The binder covers a mostly helical surface of peptide methionine sulfoxide reductase MsrA, from Pseudomonadota. Neighboring target helices and a short loop present a strip of hydrophobic side chains, bordered by glutamates at one end and lysines at the other.

Target sequence: MGRGIIVKESFITLGAGCFWCTEAVYSQVKGIISVESGYTNGQQPARPSYEQVCTGTTGYVEVVRLGFDPSLISAAEILEIFFTIHDPTSLNRQGADAGTQYRSGIYVEDESHRSIAQSLIHEIDSSGVLGKPVVTEVQSLRNYWAAEDYHQRYFEQHPYQGYCAAVIGPKVAKFKQTFQRLLS

Starting minibinder: MELSNEEYKQLIILEIIRFLRKEKNPEAKKELIKFYKEEKKKYPGNAKKLRKLIVEFIKKLKQ

Predicted complex (target, then binder):
């Protein structure tokens, strides 16, 4: 019996702009067990609606909560991908998506992940490799809420919707090509 | 399918970030960043060639 062989799931939650995009990308990553689109670290603890988050006034961030198998992918590797797939120097904006809900953020449930994130940000900043300072916040996960069911796996369900076809689809295709070359 | 110039730029950044995280020698980190900043000025719009030079330089630093 395989009773002693269980997946030891760890969690890290990331804001990298639109959570449809972030979810679509991380769904392709080996070692990621689950990807849940959500809202986190807002001003009020009550569950927000998507419409309330979209006002940009609630403090809530669009995020994906990643469940991963640390024997297959480390928190450090997840964060290397994170810093590659979005602009971590763009304050309260990601591309055409403007607002505090689109801010760059790392929200941890394990303090070892906080240390990894802070160390990596320090390395990136002190090197000057991005040419601008990293504005990514690193905080404990608090006031986390799963987004409405219709937001989950949105790209998979609606690949021909305008934003999905024009933005997410090309990003996912290029990520798969890029990710394979770097990890193999 | 051929990667775009912007995708090669992303690959360069990822390779540098991974080196910075794993490398313990601060002088090697400084050398890579200096090389990157100097070489990217020479190849604006040819990130494919720049990536090749970066990958080769990283290999030399690990020797």
């Amino acid at each position: 019996m395989g009773r002693g062989i269980i997946v030891k799931e760890s969690f890290i939650t990331l804001g990298a702009g639109c959570f449809w995009c972030t979810e679509a990308v991380y769904s392709q990553v080996k070692g990621i067990i689950s990807v849940e689109s959500g809202y986190t670290n807002g001003q009020q603890p009550a569950r927000p609606s998507y419409e309330q988050v979209c006002t940009g006034t609630t403090g809530y961030v669009e995020v994906v909560r990643l469940g991963f198998d640390p024997s297959l992918i480390s928190a450090a590797e997840i964060l290397e991908i994170f810093f590659t797939i979005h602009d971590p120097t763009s304050l309260n904006r990601q591309g055409a998506d403007a607002g505090t809900q689109y801010r760059s953020g790392i929200y941890v449930e394990d303090e070892s992940h906080r240390s990894i994130a802070q160390s990596l940000i320090h390395e990136i900043d002190s090197s000057g490799v991005l040419g601008k300072p990293v504005v990514t916040e690193v905080q404990s996960l608090r006031n986390y809420w799963a987004a409405e069911d219709y937001h989950q796996r949105y790209f998979e369900q609606h690949p021909y919707q305008g934003y999905c076809a024009a933005v997410i689809g090309p990003k996912v295709a290029k990520f798969k090509q890029t990710f394979q070359r770097l990890l193999s | 399918m051929e990667l775009s110039n912007e995708e090669y730029k992303q690959l360069i950044i990822l390779e540098i970030i991974r080196f910075l995280r794993k490398e313990k020698n601060p002088e090697a980190k400084k050398e890579l960043i200096k090389f990157y900043k100097e070489e990217k000025k020479k190849y604006p719009g040819n990130a494919k060639k720049l990536r090749k030079l970066i990958v080769e330089f990283i290999k030399k630093l690990k020797q």

The binder has 63 residues, so every higher residue number below belongs to the target. Its first helix lies along the strip, with Leu11, Leu14 and Ile17 making hydrophobic contacts while Arg18 and Arg21 pair with target Glu80. Its second helix reaches the target around Val129. All structures and binding outcomes here are computed, and none has been measured.

Each design is made from, and compared with, the best one so far, called the reference.

## Design 1: Arg18→Trp

With Arg18→Trp, predicted binding is much weaker. The binder's arginine forms a salt bridge with target Glu80 and a hydrogen bond to the backbone of Leu182. Tryptophan touches both residues but makes neither polar interaction, and binder Leu14 loses contact with Glu80. Bulk seems a poor substitute for positive charge here.

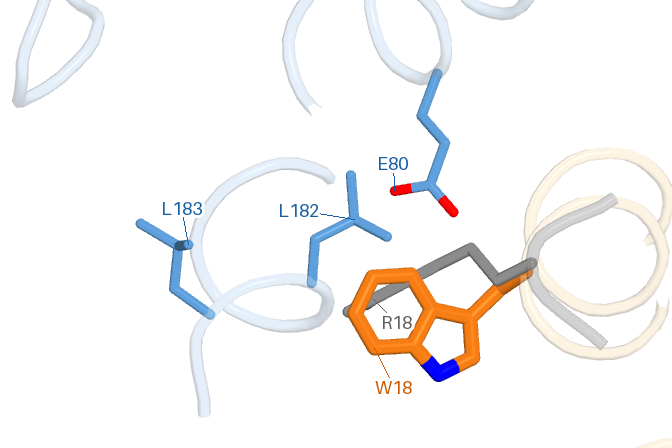
Arg18→Trp, with the old side chain in gray, the new one in orange, and target Glu80, Leu182 and Leu183 in blue. Each close-up shows one of several predicted models, with close polar atoms joined by dashes; some don't hold up in repeat predictions, and the text doesn't count them.

## Design 2: Leu14→Arg/Arg18→Glu

The pair Leu14→Arg/Arg18→Glu is expected to reduce affinity. Arg14 gains a salt bridge to target Glu80 but gives up leucine's contact with Leu182. Meanwhile, Glu18 puts a negative charge beside Glu80, where a salt bridge used to be. Repulsion is a plausible cost, although the two effects cannot be separated.

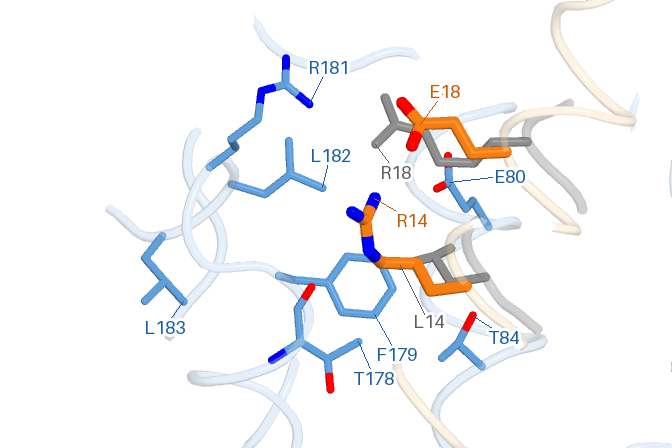
Leu14→Arg/Arg18→Glu near target Glu80, Thr84, Phe179 and Leu182.

## Design 3: Ile33→Glu

Ile33→Glu, in the binder's second helix, is predicted to be harmful. Isoleucine rests against target Ser127 and Val129, whereas glutamate keeps only the serine contact. A carboxylate is probably a poor partner for the nonpolar valine on this loop.

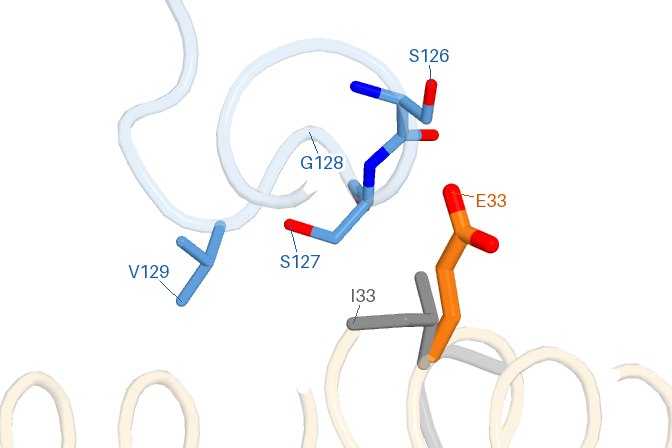
Ile33→Glu beside target Ser127, Gly128 and Val129.

## Design 4: Tyr8→Gln/Arg21→Lys

Predicted binding is far weaker after Tyr8→Gln/Arg21→Lys. Binder position 8 has no stable target contact in either form. Lys21 preserves the salt bridge to Glu80 but loses arginine's packing against Ala76, Glu80 and Leu120. This suggests that charge alone is not enough, though losing the tyrosine could also affect the binder's own fold.

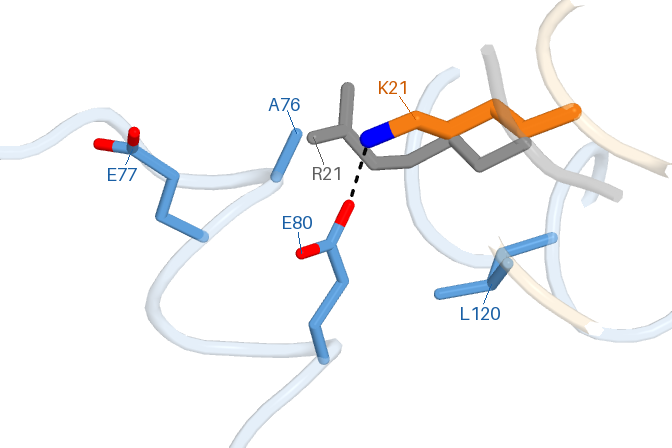
Arg21→Lys among target Ala76, Glu80 and Leu120.

## Design 5: Leu20→Ser

Leu20→Ser is expected to reduce affinity sharply. Near the end of the first helix, leucine lies against target Glu123 and Ser127, while the small, polar serine only grazes Glu123. Packing also disappears between Arg21 and Glu80 and between Ile33 and Val129, so the leucine may help seat both binder helices.

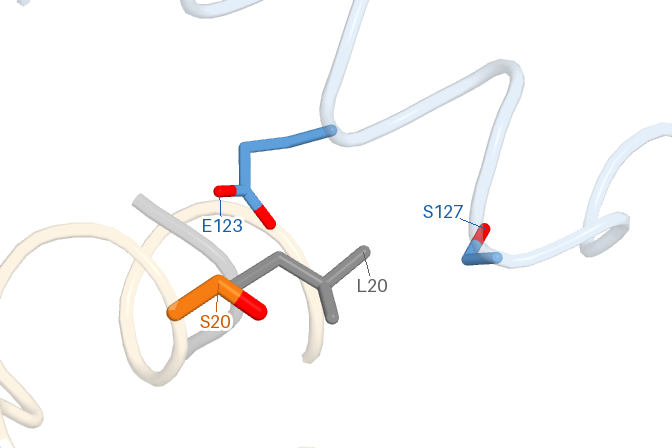
Leu20→Ser facing target Glu123 and Ser127.

## Design 6: Ile13→Leu

Ile13→Leu is predicted to be helpful. Isoleucine at this first-helix position touches only target Leu130, but leucine also reaches Thr84 and Val129. Nearby, binder Gln10 gains a hydrogen bond to the Thr84 backbone. Moving the side chain's branch outward apparently improves the fit without adding size. This design becomes the reference.

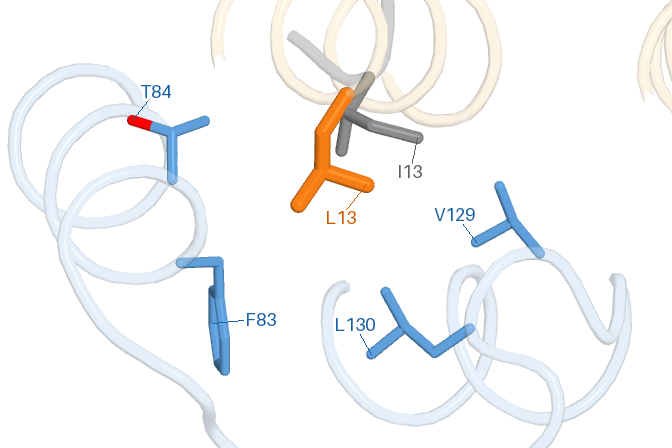
Ile13→Leu with target Phe83, Thr84, Val129 and Leu130.

## Design 7: Leu20→Ala

Leu20→Ala makes predicted binding much weaker. Alanine still touches target Glu123 but no longer reaches Ser127, and the newly gained contacts of Gln10 and Leu13 with Thr84 vanish. Since alanine is nonpolar, lost bulk looks like a better explanation than polarity for both this result and the serine one.

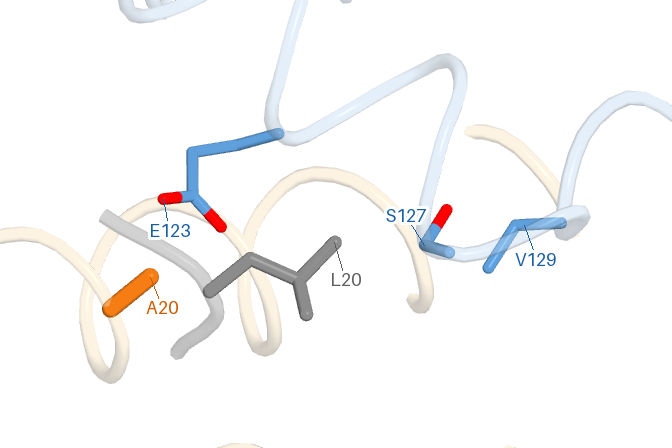
Leu20→Ala near target Glu123, Ser127 and Val129.

## Design 8: Gln10→Asp/Ala28→Lys

Together, Gln10→Asp/Ala28→Lys are expected to enhance affinity. Binder position 10 trades its hydrogen bond to the Thr84 backbone for a salt bridge with target Lys174. Position 28, in the second helix, has no lasting target contact before or after. The new charge pair is a plausible contributor, but neither replacement is tested alone. Both enter the reference.

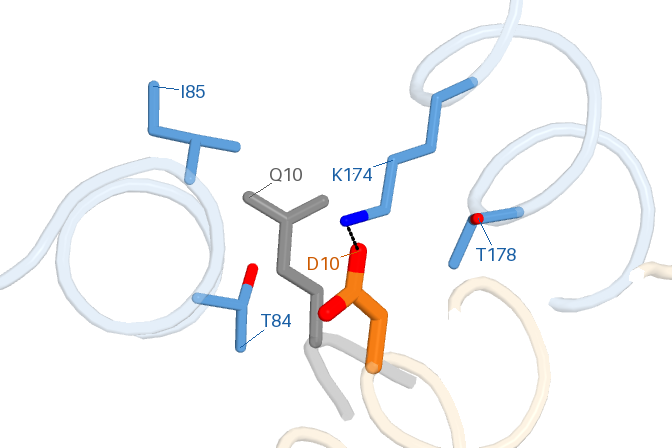
Gln10→Asp with target Thr84, Ile85, Lys174 and Thr178.

## Design 9: Leu3→Val/Leu20→Gln

Leu3→Val/Leu20→Gln is predicted to be very harmful. In the binder's opening loop, the shorter valine loses leucine's contacts with target Gln177 and Arg181. Gln20 leaves Ser127 and merely brushes Glu123. Packing thins at both ends of the interface, and either loss could matter.

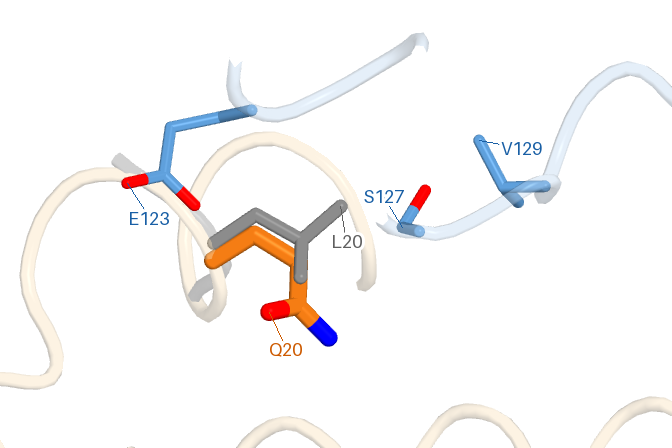
Leu20→Gln beside target Glu123, Ser127 and Val129.

## Design 10: Leu14→Val/Arg21→Tyr

Predicted binding is weaker with Leu14→Val/Arg21→Tyr. Val14 keeps target Thr84 and Leu182 but loses Glu80 and Phe179. Tyr21 adds contacts with Ile116 and Ser119, yet its neutral ring cannot maintain the Glu80 salt bridge. The added packing apparently does not cover the combined losses.

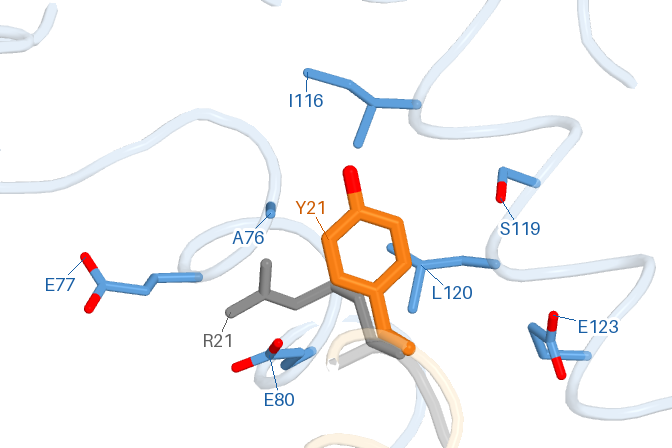
Arg21→Tyr among target Ala76, Glu80, Ile116, Ser119 and Leu120.

## Design 11: Ile17→Gln

Ile17→Gln is expected to reduce affinity greatly. Both side chains touch target Glu80 and Ile124 from the binder's first helix, though elsewhere Leu14 loses Phe179 and Glu7 loses Gln177. The likely problem is chemical: a polar amide in a largely hydrophobic spot sheds water without gaining hydrogen bonds in return.

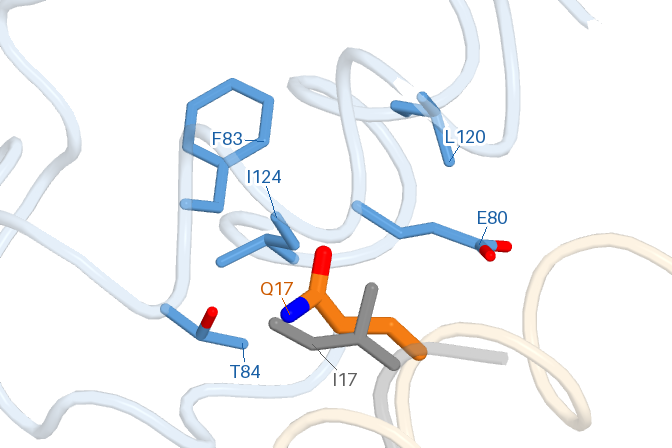
Ile17→Gln facing target Glu80, Phe83 and Ile124.

## Design 12: Ile17→Met

With Ile17→Met, predicted binding is far weaker. Methionine retains target Glu80 and Ile124 and adds Phe83, while binder Arg21 loses Leu120. These contacts do not explain so large a drop. The compact, branched shape of isoleucine may suit this site better than a flexible chain, polar or not.

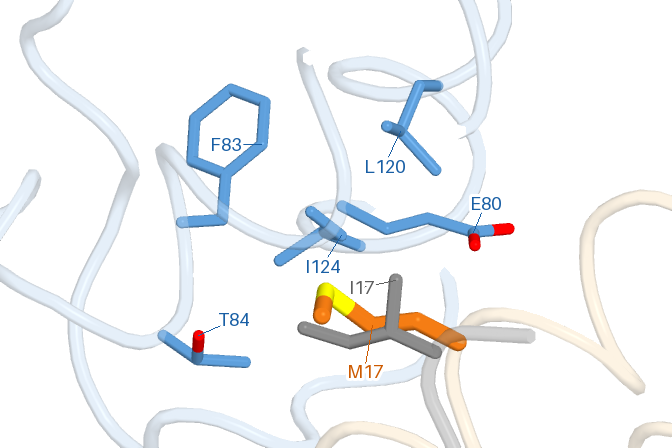
Ile17→Met with target Glu80, Phe83, Leu120 and Ile124.

## Design 13: Glu7→Gln/Asp10→Trp

Predicted binding is stronger with Glu7→Gln/Asp10→Trp. Where Glu7 simply touches target Gln177, Gln7 forms hydrogen bonds with Gln177, Thr178 and the Lys174 backbone. Unlike a carboxylate, its amide can donate hydrogen bonds as well as accept them.

Trp10 gives up the Lys174 salt bridge and spreads against Thr84, Ile85, Lys171, Lys174, Phe175, Thr178 and Phe179, while also hydrogen bonding to the Thr84 backbone. Binder Leu11 gains Phe179 too. Either replacement could account for the gain, and both carry forward into the new reference.

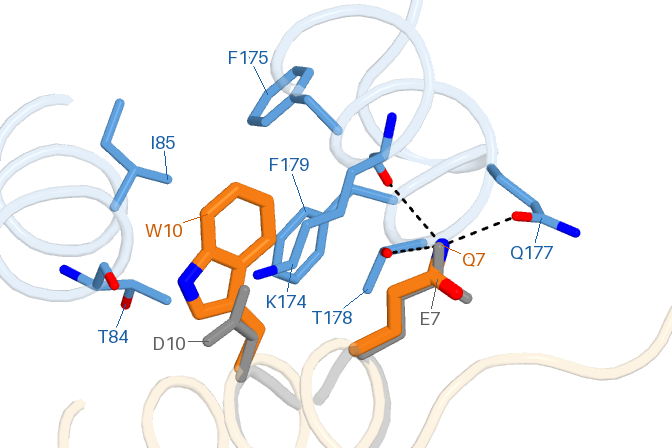
Glu7→Gln/Asp10→Trp among target Thr84, Lys174, Phe175, Gln177 and Thr178.

## Design 14: Leu11→Asn

Leu11→Asn is predicted to be harmful. Leucine sits against target Thr178 and Phe179, while the polar asparagine makes only a glancing contact with Thr178. One helical turn away, Gln7 loses its hydrogen bonds to Lys174 and Thr178, suggesting that hydrophobic packing supports the neighboring polar network.

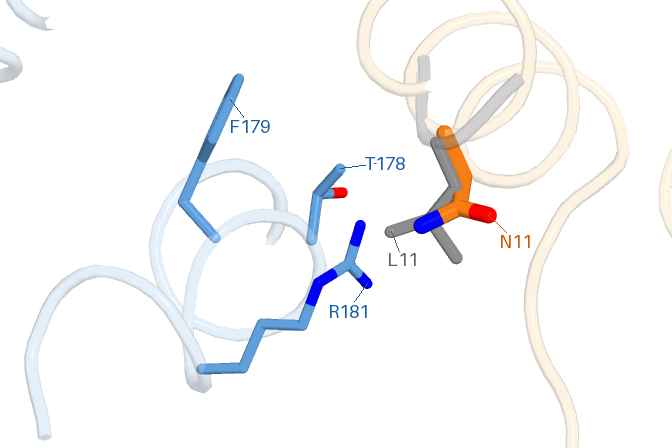
Leu11→Asn near target Thr178, Phe179 and Arg181.

## Design 15: Gln7→Glu/Trp10→Arg

Gln7→Glu/Trp10→Arg is expected to reduce affinity severely. Glu7 touches target Lys174 but loses glutamine's hydrogen bonds. Arg10 scarcely reaches Thr84 and abandons the rest of tryptophan's broad footprint. Its positive charge may also be unwelcome near Lys171 and Lys174.

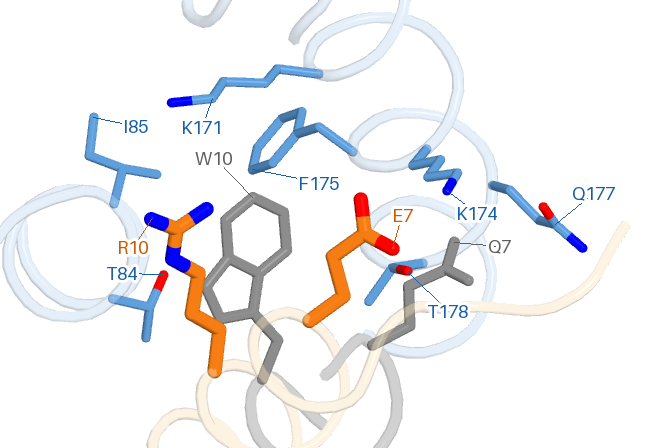
Gln7→Glu/Trp10→Arg with target Thr84, Lys171, Lys174 and Thr178.

## Design 16: Leu3→Phe/Leu20→Ile

Leu3→Phe/Leu20→Ile leaves predicted binding much weaker. In the reference, Leu3 touches target Gln177 and Leu20 touches Ser127. The variant cannot be placed reliably on the target, so its contacts offer no explanation. Both replacements are hydrophobic, which hints that shape matters at one or both positions.

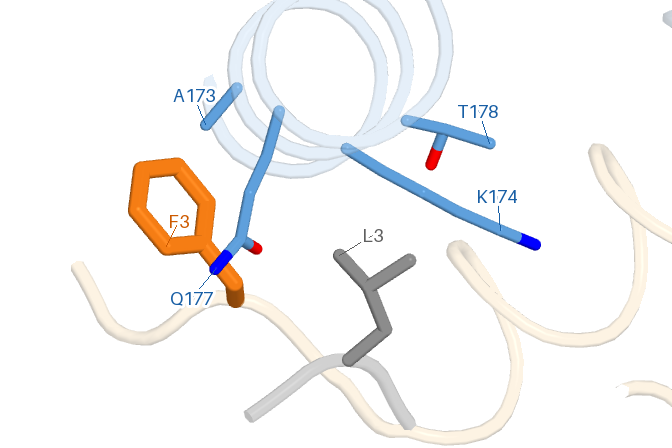
Leu3→Phe, overlaid on the reference's pose, near target Ala173, Lys174, Gln177 and Thr178.

## Design 17: Trp10→Phe

Trp10→Phe is predicted to be highly harmful. Of tryptophan's target partners, phenylalanine keeps only Thr84, and it has no ring NH to donate to that residue's backbone. Gln7 also loses its packing against Thr178, and Leu11 loses Phe179. This single replacement suggests that the site rewards the indole's size, its hydrogen bond or both, beyond simple aromatic character.

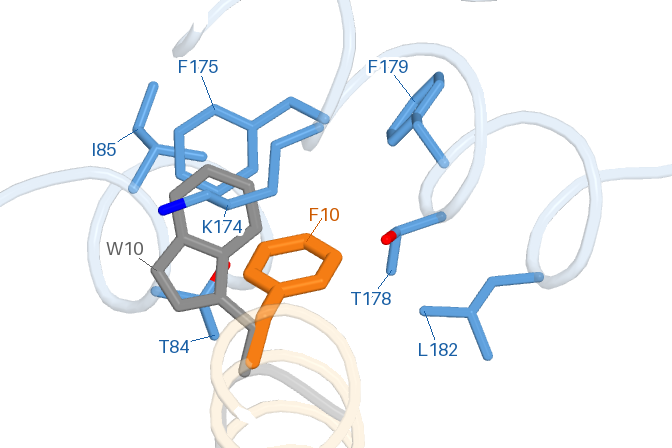
Trp10→Phe among target Thr84, Ile85, Phe175 and Phe179.

## What this surface wants from a binder

The best overall is design 13: MELSNEQYKWLILLEIIRFLRKEKNPEKKKELIKFYKEEKKKYPGNAKKLRKLIVEFIKKLKQ

It differs from the start by Glu7→Gln/Gln10→Trp/Ile13→Leu/Ala28→Lys, and its predicted binding is much stronger, with a confidently modelled interface.

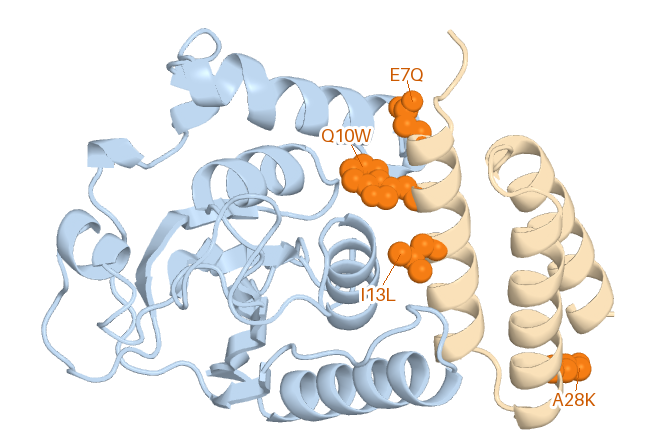
The final complex, with the target in pale blue, the binder in pale orange and side chains that differ from the start as orange spheres.

The predictions favor a binder helix with closely fitted hydrophobic side chains and polar contacts at either end. At one end, Trp10 spans target Thr84, Ile85 and Phe175, flanked by hydrogen-bonding Gln7 and hydrophobic Leu11. Along the middle, they favor leucine at 13 and isoleucine at 17, with Leu14 retained against Phe179. At the other end, Arg18 and Arg21 pair with Glu80, Leu20 covers Ser127, and Ile33 reaches Val129 from the second helix. The evidence for positions 7, 14 and 21 is less direct, since it comes only from paired replacements.

The predictions argue against removing or reversing the positive charges beside Glu80, putting polar side chains at 11, 17 or 33, and shrinking Leu20. Even conservative-looking choices, such as methionine at 17 or phenylalanine at 10, are expected to cost a great deal of affinity, so each side chain needs a suitable shape as well as suitable chemistry.